The target was cytochrome C, with the sequence: MKKLMLALAFTSVAAFAADTTITATMQLMDRGMQQVQRGFMYNSKSEILKGIDTLKNSDAIFKTVDVTTFIPNNKKVRVTQNITNNLSEDLEVLRKAIENNEFTTATEKYGKVLNDCVACHTVIRGW

The starting design was a 75-residue minibinder: GPTAEDIRAALKAGDPEEALALAVQMLEEQELDASELSEITELLVEIINLARKQGDIELAREAIRQGGSAYIQSQ

A model of the two together, with the target as the first chain:
Amino acid sequence: MKKLMLALAFTSVAAFAADTTITATMQLMDRGMQQVQRGFMYNSKSEILKGIDTLKNSDAIFKTVDVTTFIPNNKKVRVTQNITNNLSEDLEVLRKAIENNEFTTATEKYGKVLNDCVACHTVIRGW
Amino acid sequence: GPTAEDIRAALKAGDPEEALALAVQMLEEQELDASELSEITELLVEIINLARKQGDIELAREAIRQGGSAYIQSQ
Repeated sequence: MKKLMLALAFTSVAAFAADTTITATMQLMDRGMQQVQRGFMYNSKSEILKGIDTLKNSDAIFKTVDVTTFIPNNKKVRVTQNITNNLSEDLEVLRKAIENNEFTTATEKYGKVLNDCVACHTVIRGW
Repeated sequence: GPTAEDIRAALKAGDPEEALALAVQMLEEQELDASELSEITELLVEIINLARKQGDIELAREAIRQGGSAYIQSQ
């Protein structure tokens, strides 16, 4: 009886066809931003670089998917695509600045990364 | 059951599909504490990266969904 109930519950969970990709992407971006911030606060380049990887891998989804399937009220697709491209470039400059111990550049690009997040959210939902 | 070491071995072998299957099995079948969930989240980010580099976008999407879920549970 427990095995049958577990199998039925597992089957119901397997019907998770609803696409939660955008929500999960934002959750992983939250983790990435935490890692970058903690890295700056605790003098850990490795933690900053981990956070950049998390952000970069999460951001890449916007280049491989029609964003209107994830953000259906996005009426400014070209604007949000430009912001996503800026985010990708800012993350690469941030990575190189950290690798080269250019911490003034790194903190400027960290601020630009946050601006990119807010810019996209402002376009989509008012902020 | 599978362990974080098993996931790392699959990643080293260049097999993100196996790595994801192991991670999903752990998340579904084991009771993981917050530290273990945080470790699995880090491994899921590595799975995303490898799947993306291999061009397997649907595998990367699934790994993203699992990673977000594991992160939230670890909070």

All structures, and the effect of every mutation, were computed predictions rather than measurements.

The first variant carried Ser38Trp in helix 3 of the binder, and its predicted binding was stronger. The serine had only grazed target Arg31. Tryptophan spread its ring over target Arg31, Gln34 and Gln35, and a backbone hydrogen bond to Arg31 appeared. The extra buried surface probably outweighed losses elsewhere, including a salt bridge from binder Arg65 to target Asp19. This variant became the parent.

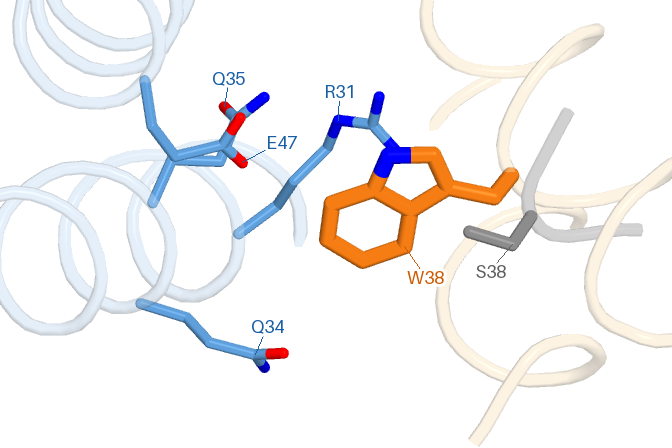
Ser38Trp, with the old side chain in gray, the new one in orange, and target Arg31, Gln34, Gln35 and Glu47 in blue. Throughout, dashed lines are the polar contacts of just the one model drawn; some don't hold up in repeat predictions, and the text doesn't count them.

Glu42Gln and Val45Tyr together ranked far worse than the parent. Binder Glu42 had formed a salt bridge with target Arg31, while Val45 had rested against target Thr54 and Asn57. The variant could not be placed reliably on the target, so the lost charge, the bulky ring or both may have been responsible.

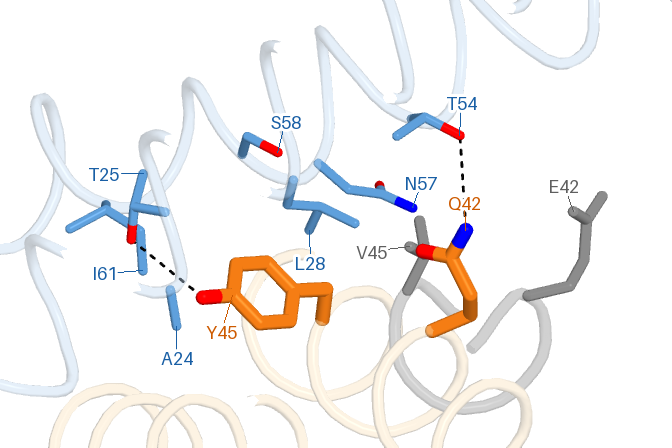
Val45Tyr and Glu42Gln, with target residues including Leu28, Thr54 and Asn57.

With Val45His, Arg52Tyr and Ile64Asn, predicted affinity was much lower. In the parent, Arg52 had lain against target Ala60 and Thr64, and Ile64, in helix 4, had covered target Ala24, Thr25 and Ile61. No dependable complex emerged. Burying polar groups in place of valine and isoleucine was a plausible cost, although it could not be separated from the loss of the arginine.

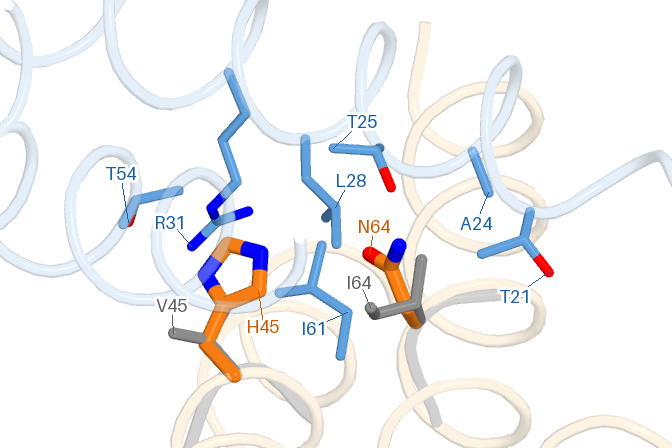
Ile64Asn and Val45His laid onto the parent's pose, near target Ala24, Thr25, Thr54 and Ile61.

The combination of Trp38Gln, Ile57Arg and Tyr71Glu greatly weakened predicted binding. It removed the tryptophan ring, put a charge where binder Ile57 had met target Val65, and replaced a tyrosine that had spanned target Gln27, Asp30 and Arg31 and hydrogen-bonded to Asp30 and Gln34. The new arrangement was uncertain, but stripping both aromatic rings from around Arg31 probably contributed.

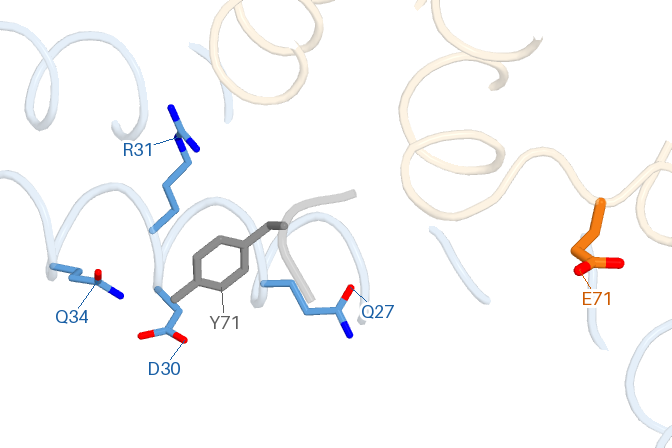
Tyr71Glu laid onto the parent's pose, with target Gln27, Asp30, Arg31 and Gln34.

Arg65Pro, made alone, ranked far worse. The arginine had touched target Thr20 and hydrogen-bonded to Thr21, whereas the variant had no well-defined binding position. Proline lacks the backbone amide hydrogen that a helix relies on, so it may have distorted helix 4 as well as removing those contacts.

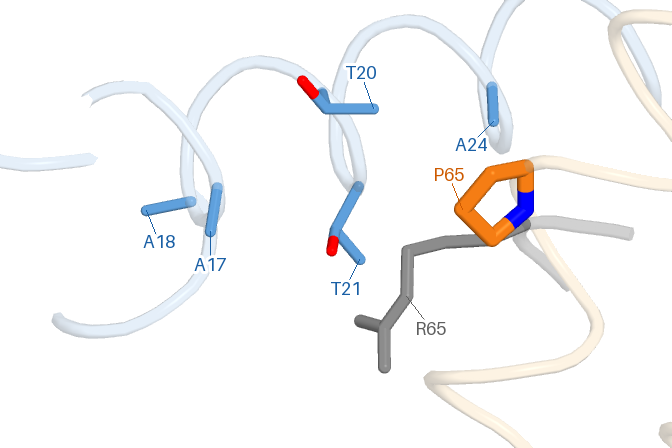
Arg65Pro near target Ala17, Thr20, Thr21 and Ala24.

Pairing Thr41Trp with Arg61Thr lowered predicted affinity sharply. Binder Thr41 had leaned on target Arg31, and binder Arg61 on target Val65. Without a trustworthy model of the new complex, the cause remained open: a second tryptophan may have crowded Arg31, or threonine may have been too short to reach the target from position 61.

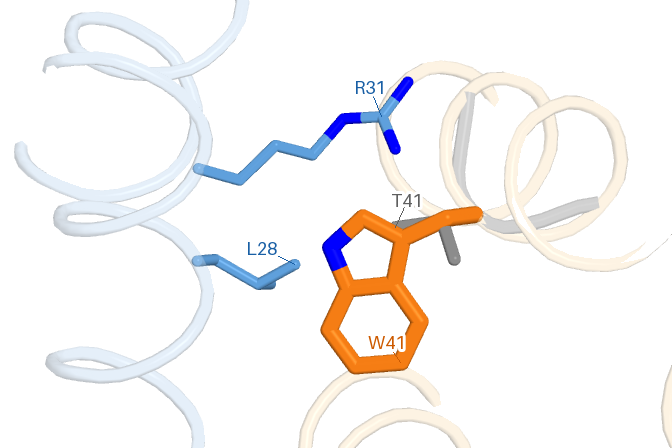
Thr41Trp laid onto the parent's pose, beside target Leu28 and Arg31.

A variant with Glu42Asp, Asn49Ala and Ile72Trp ranked better. Asp42 kept the salt bridge to target Arg31, added one to Lys50 and hydrogen-bonded to Gln35. Ala49 largely withdrew from target Asn57, which gained a hydrogen bond from binder Arg52, and Trp72 lay on target Gln27 as isoleucine had. These polar gains may have offset contacts lost by binder Trp38 and Thr41, though no single mutation could be credited. All three passed into the new parent.

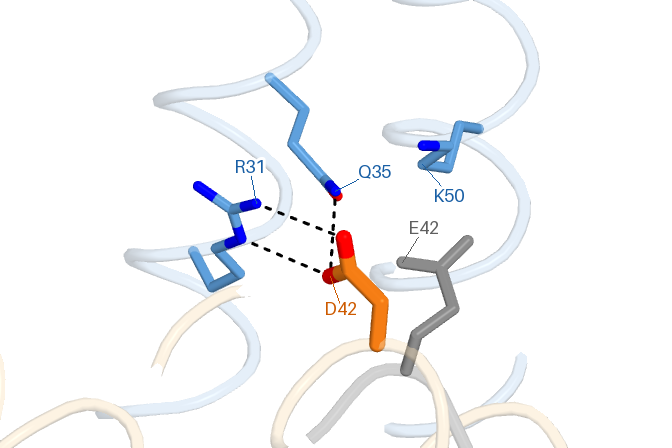
Glu42Asp with target Arg31, Gln35 and Lys50.

When Arg61Gln, Arg65Asn and Tyr71Glu were introduced, predicted binding was far weaker. Gln61 lost the arginine's packing against target Ile61, although Asn65 still hydrogen-bonded to target Thr21. Glu71 formed a salt bridge with target Arg31 but also brought its negative charge close to Asp30. Repulsion there may have cancelled the benefit, a common hazard where opposite charges sit side by side on a target.

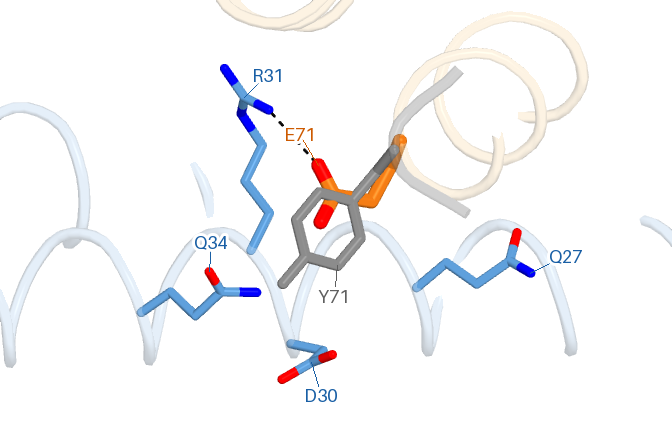
Tyr71Glu among target Gln27, Asp30, Arg31 and Gln34.

Val45Arg, Ile48His and Ser69Lys gave a much lower predicted affinity. Binder Val45 and Ile48 had sat against target Thr54 and Asn57, respectively, while Ser69 had scarcely reached target Gln27. The variant's contacts could not be assigned with confidence, but larger, more polar side chains probably fitted poorly where helix 3 approached the target.

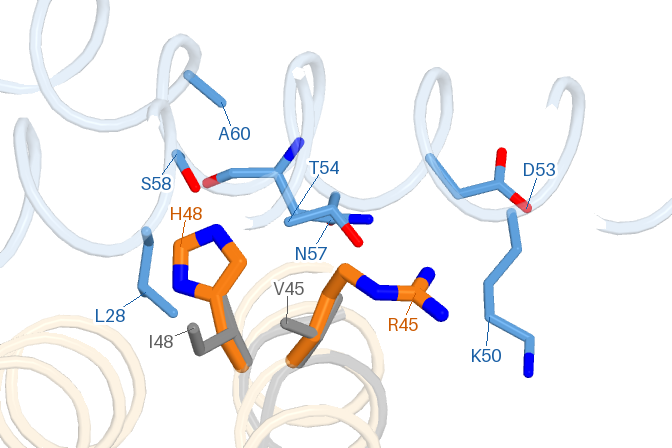
Val45Arg and Ile48His laid onto the parent's pose, near target Lys50, Asp53, Thr54 and Asn57.

Val45His was then tested by itself and ranked far worse than the parent. Valine had fitted against target Thr54, and with histidine no convincing complex was predicted. This result isolated position 45 as sensitive. Together with the tyrosine and arginine variants, it suggested that the site had room only for a compact side chain.

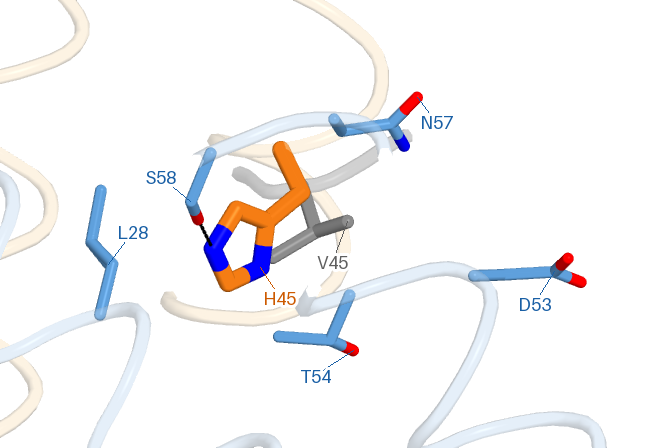
Val45His with target Leu28, Asp53, Thr54, Asn57 and Ser58.

Asp42Glu combined with Ile64Thr raised predicted affinity. The restored glutamate kept the salt bridges to target Arg31 and Lys50 and lay along Lys50, though it gave up the hydrogen bond to Gln35. Binder Thr64, branched like isoleucine but smaller, stayed against target Ala24, Thr25 and Ile61 while losing Leu28. Binder Trp38 and Thr41 also recovered their earlier contacts, which may explain the gain, whichever mutation caused it. This variant became the parent.

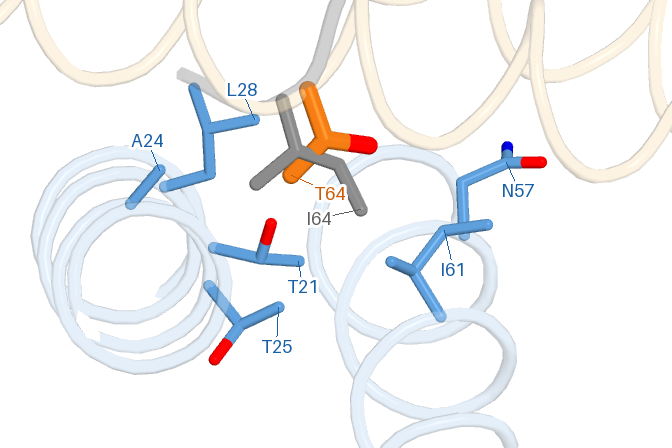
Ile64Thr among target residues including Ala24, Thr25, Leu28 and Ile61.

For Arg61Met, Gly68Asn and Trp72His, predicted binding was much weaker. In this parent, Arg61 had hydrogen-bonded to both the backbone and the side chain of target Thr64, a role methionine could not fill. Binder Gly68 had lightly touched target Ala24, Gln27 and Leu28, perhaps leaving little space for a side chain, and Trp72 had covered Gln27. The variant's placement was too uncertain to distinguish among these possible costs.

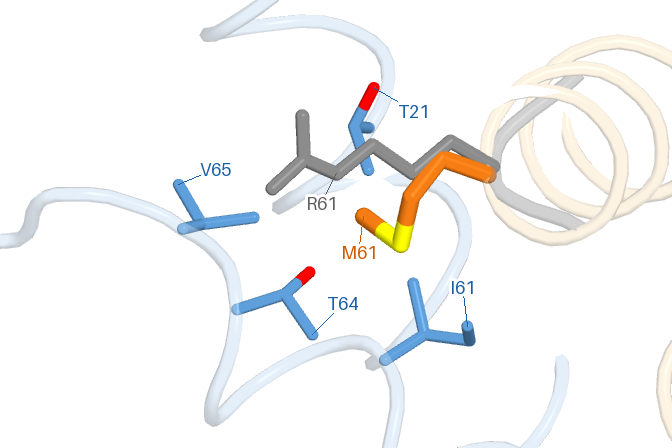
Arg61Met laid onto the parent's pose, with target Thr21, Ile61, Thr64 and Val65.

The pair Arg61Ser and Arg65Tyr ranked far worse. Ser61 lost the hydrogen bonds to target Thr64 and only brushed Thr21 and Ile61. Tyr65 still lay against target Thr20 but no longer bonded to Thr21. Farther away, binder Glu42 lost its salt bridge to target Arg31, suggesting that changes in helix 4 could unsettle helix 3.

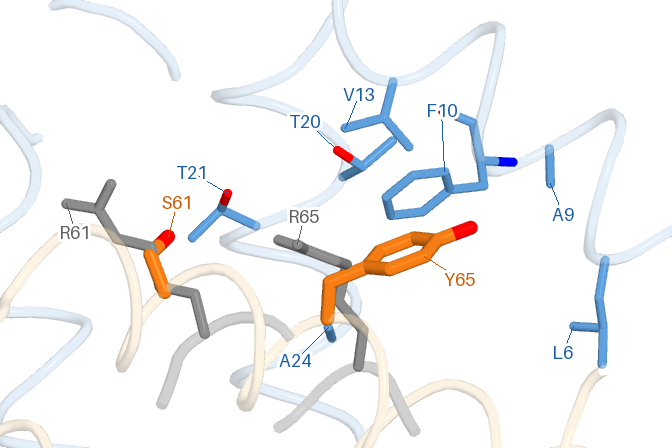
Arg65Tyr and Arg61Ser, with target residues including Phe10, Val13, Thr20 and Thr21.

Arg61Asn with Arg65Tyr likewise left predicted affinity far lower than the parent's. Asn61 made only glancing contact with target Ile61, as did Tyr65 with target Thr20 and Ala24. Asparagine can donate hydrogen bonds, but it apparently lacked the reach to replace those that arginine had made to target Thr64.

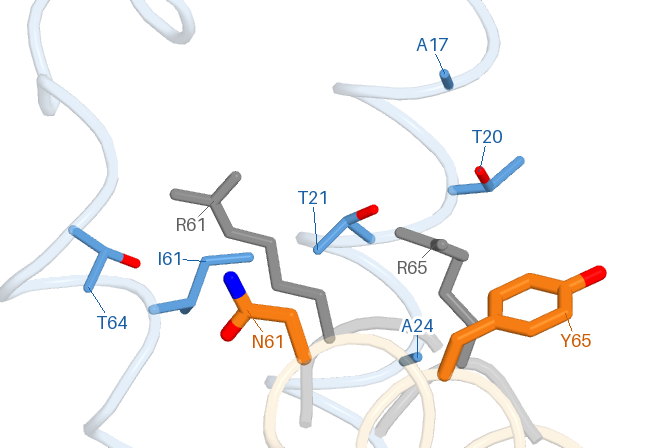
Arg65Tyr and Arg61Asn near target Thr20, Thr21, Ala24, Ile61 and Thr64.

A variant carrying Arg65Leu and Tyr71Asn showed far weaker predicted binding. Leu65 preserved the packing against target Thr20 and Thr21 but could not supply the hydrogen bond. Asn71 bonded to target Gln27 and Arg31 instead of Asp30 and Gln34. Meanwhile, binder Ile48 came away from target Asn57 and Ile61, and binder Arg52 from Ile61. The new polar contacts seemingly did not repay the lost packing.

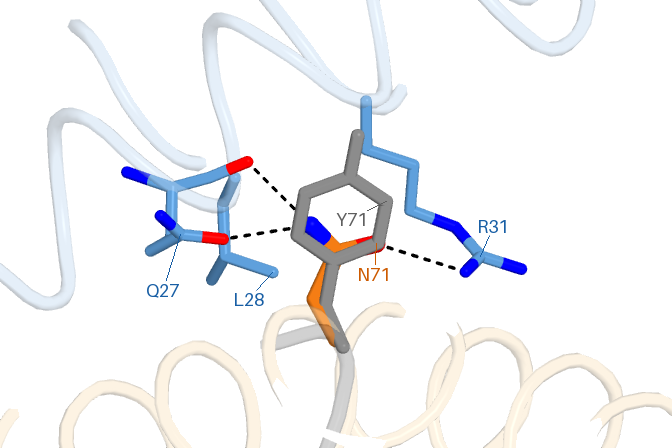
Tyr71Asn with target Gln27, Leu28 and Arg31, the parent binder laid onto the variant's pose.

Arg65Lys left predicted affinity essentially unchanged. Lysine stayed against target Thr21, although the hydrogen bond and the contact with Thr20 disappeared. That bond therefore seemed dispensable, at least while the side chain remained long and positively charged. The parent kept its arginine.

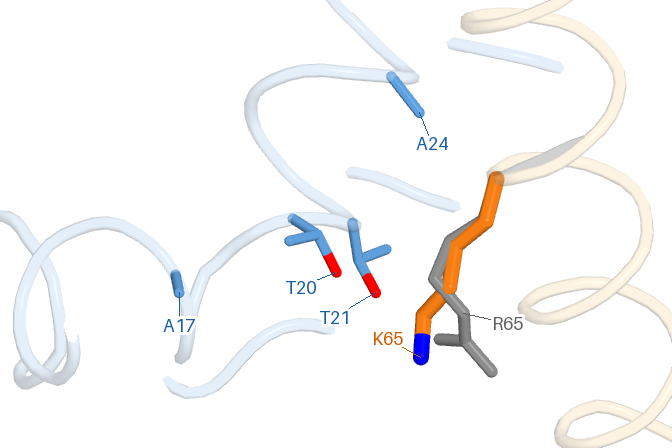
Arg65Lys beside target Ala17, Thr20, Thr21 and Ala24.

Together, Arg52Lys, Ala60Ile and Gln75Ile ranked much worse. Lys52 still touched target Ala60 but lost the hydrogen bond to Asn57 and the packing against Ile61. Both new isoleucines, like the residues they replaced, hardly met the target. Binder Arg61 also lost its bonds to target Thor64, and binder Ile48 its contact with target Ile61. The shorter lysine or the added bulk at binder position 60 could have loosened this region.

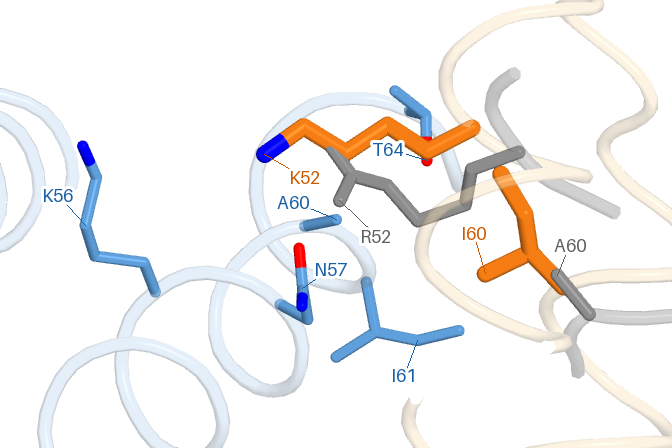
Arg52Lys and Ala60Ile with target Lys56, Asn57, Ala60, Ile61 and Thr64.

With Tyr71Trp, predicted binding was about the same. Tryptophan retained a hydrogen bond to target Asp30, made another to the backbone of Gln27, and lay across Gln27, Arg31 and Gln34. Binder Trp38 exchanged its contact with target Gln34 for one with target Arg38. Either aromatic hydrogen-bond donor appeared to suit position 71, and the parent kept its tyrosine.

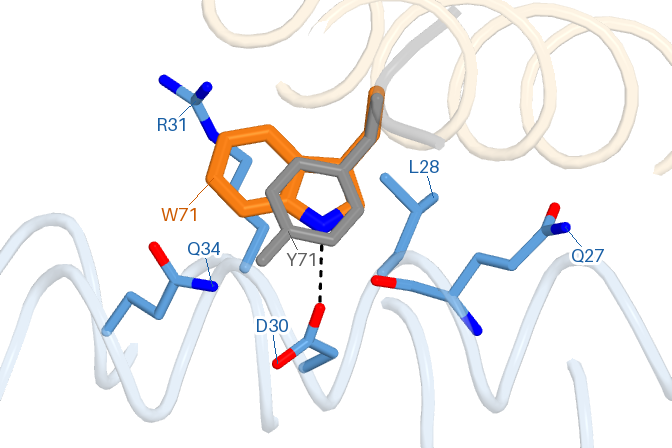
Tyr71Trp with target Gln27, Leu28, Asp30, Arg31 and Gln34.

The best design overall carried Ser38Trp, Asn49Ala, Ile64Thr and Ile72Trp, with position 42 back at its original glutamate. It ranked far better than the starting design, and its interface was predicted with confidence.

Its sequence was: GPTAEDIRAALKAGDPEEALALAVQMLEEQELDASELWEITELLVEIIALARKQGDIELAREATRQGGSAYWQSQ

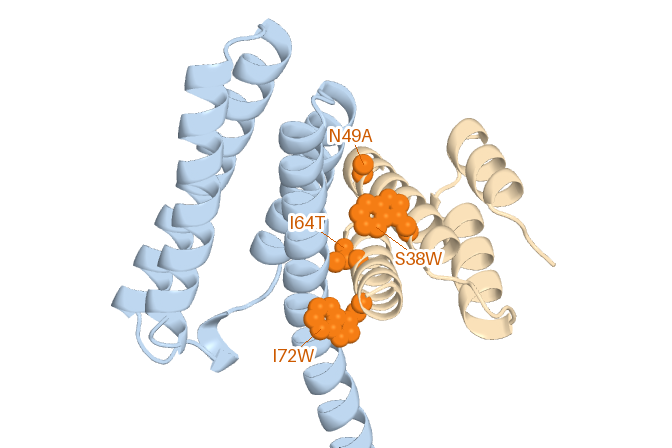
The whole final complex, with the target in pale blue, the binder in pale orange and the side chains that differ from the start as orange spheres.

The predictions favored a binder that surrounded target Arg31 with aromatic rings and a negative charge. Tryptophan at binder position 38 gave the only gain traceable to a single mutation. Position 71 suited tyrosine or tryptophan, each able to cover Arg31 and bond to target Asp30, while an acidic residue at 42 paired with target Arg31 and Lys50.

Along the rest of the interface, the favored binder had compact, branched side chains where the helices met: Val45 against target Thr54, Ile48 against target Asn57 and Ile61, and threonine or isoleucine at 64 against target Ala24, Thr25 and Ile61. Long, basic side chains reached farther, with binder Arg52 bonding to target Asn57, binder Arg61 bonding to target Thr64, and arginine or lysine at 65 meeting target Thr21.

The clearest things to avoid were histidine at binder position 45 and proline at 65, since each alone greatly weakened predicted binding. Less directly, the combined mutations argued against bulky residues at 41, 45 and 68, against shortening the arginines at 52 and 61, and against an acidic or small polar residue at 71.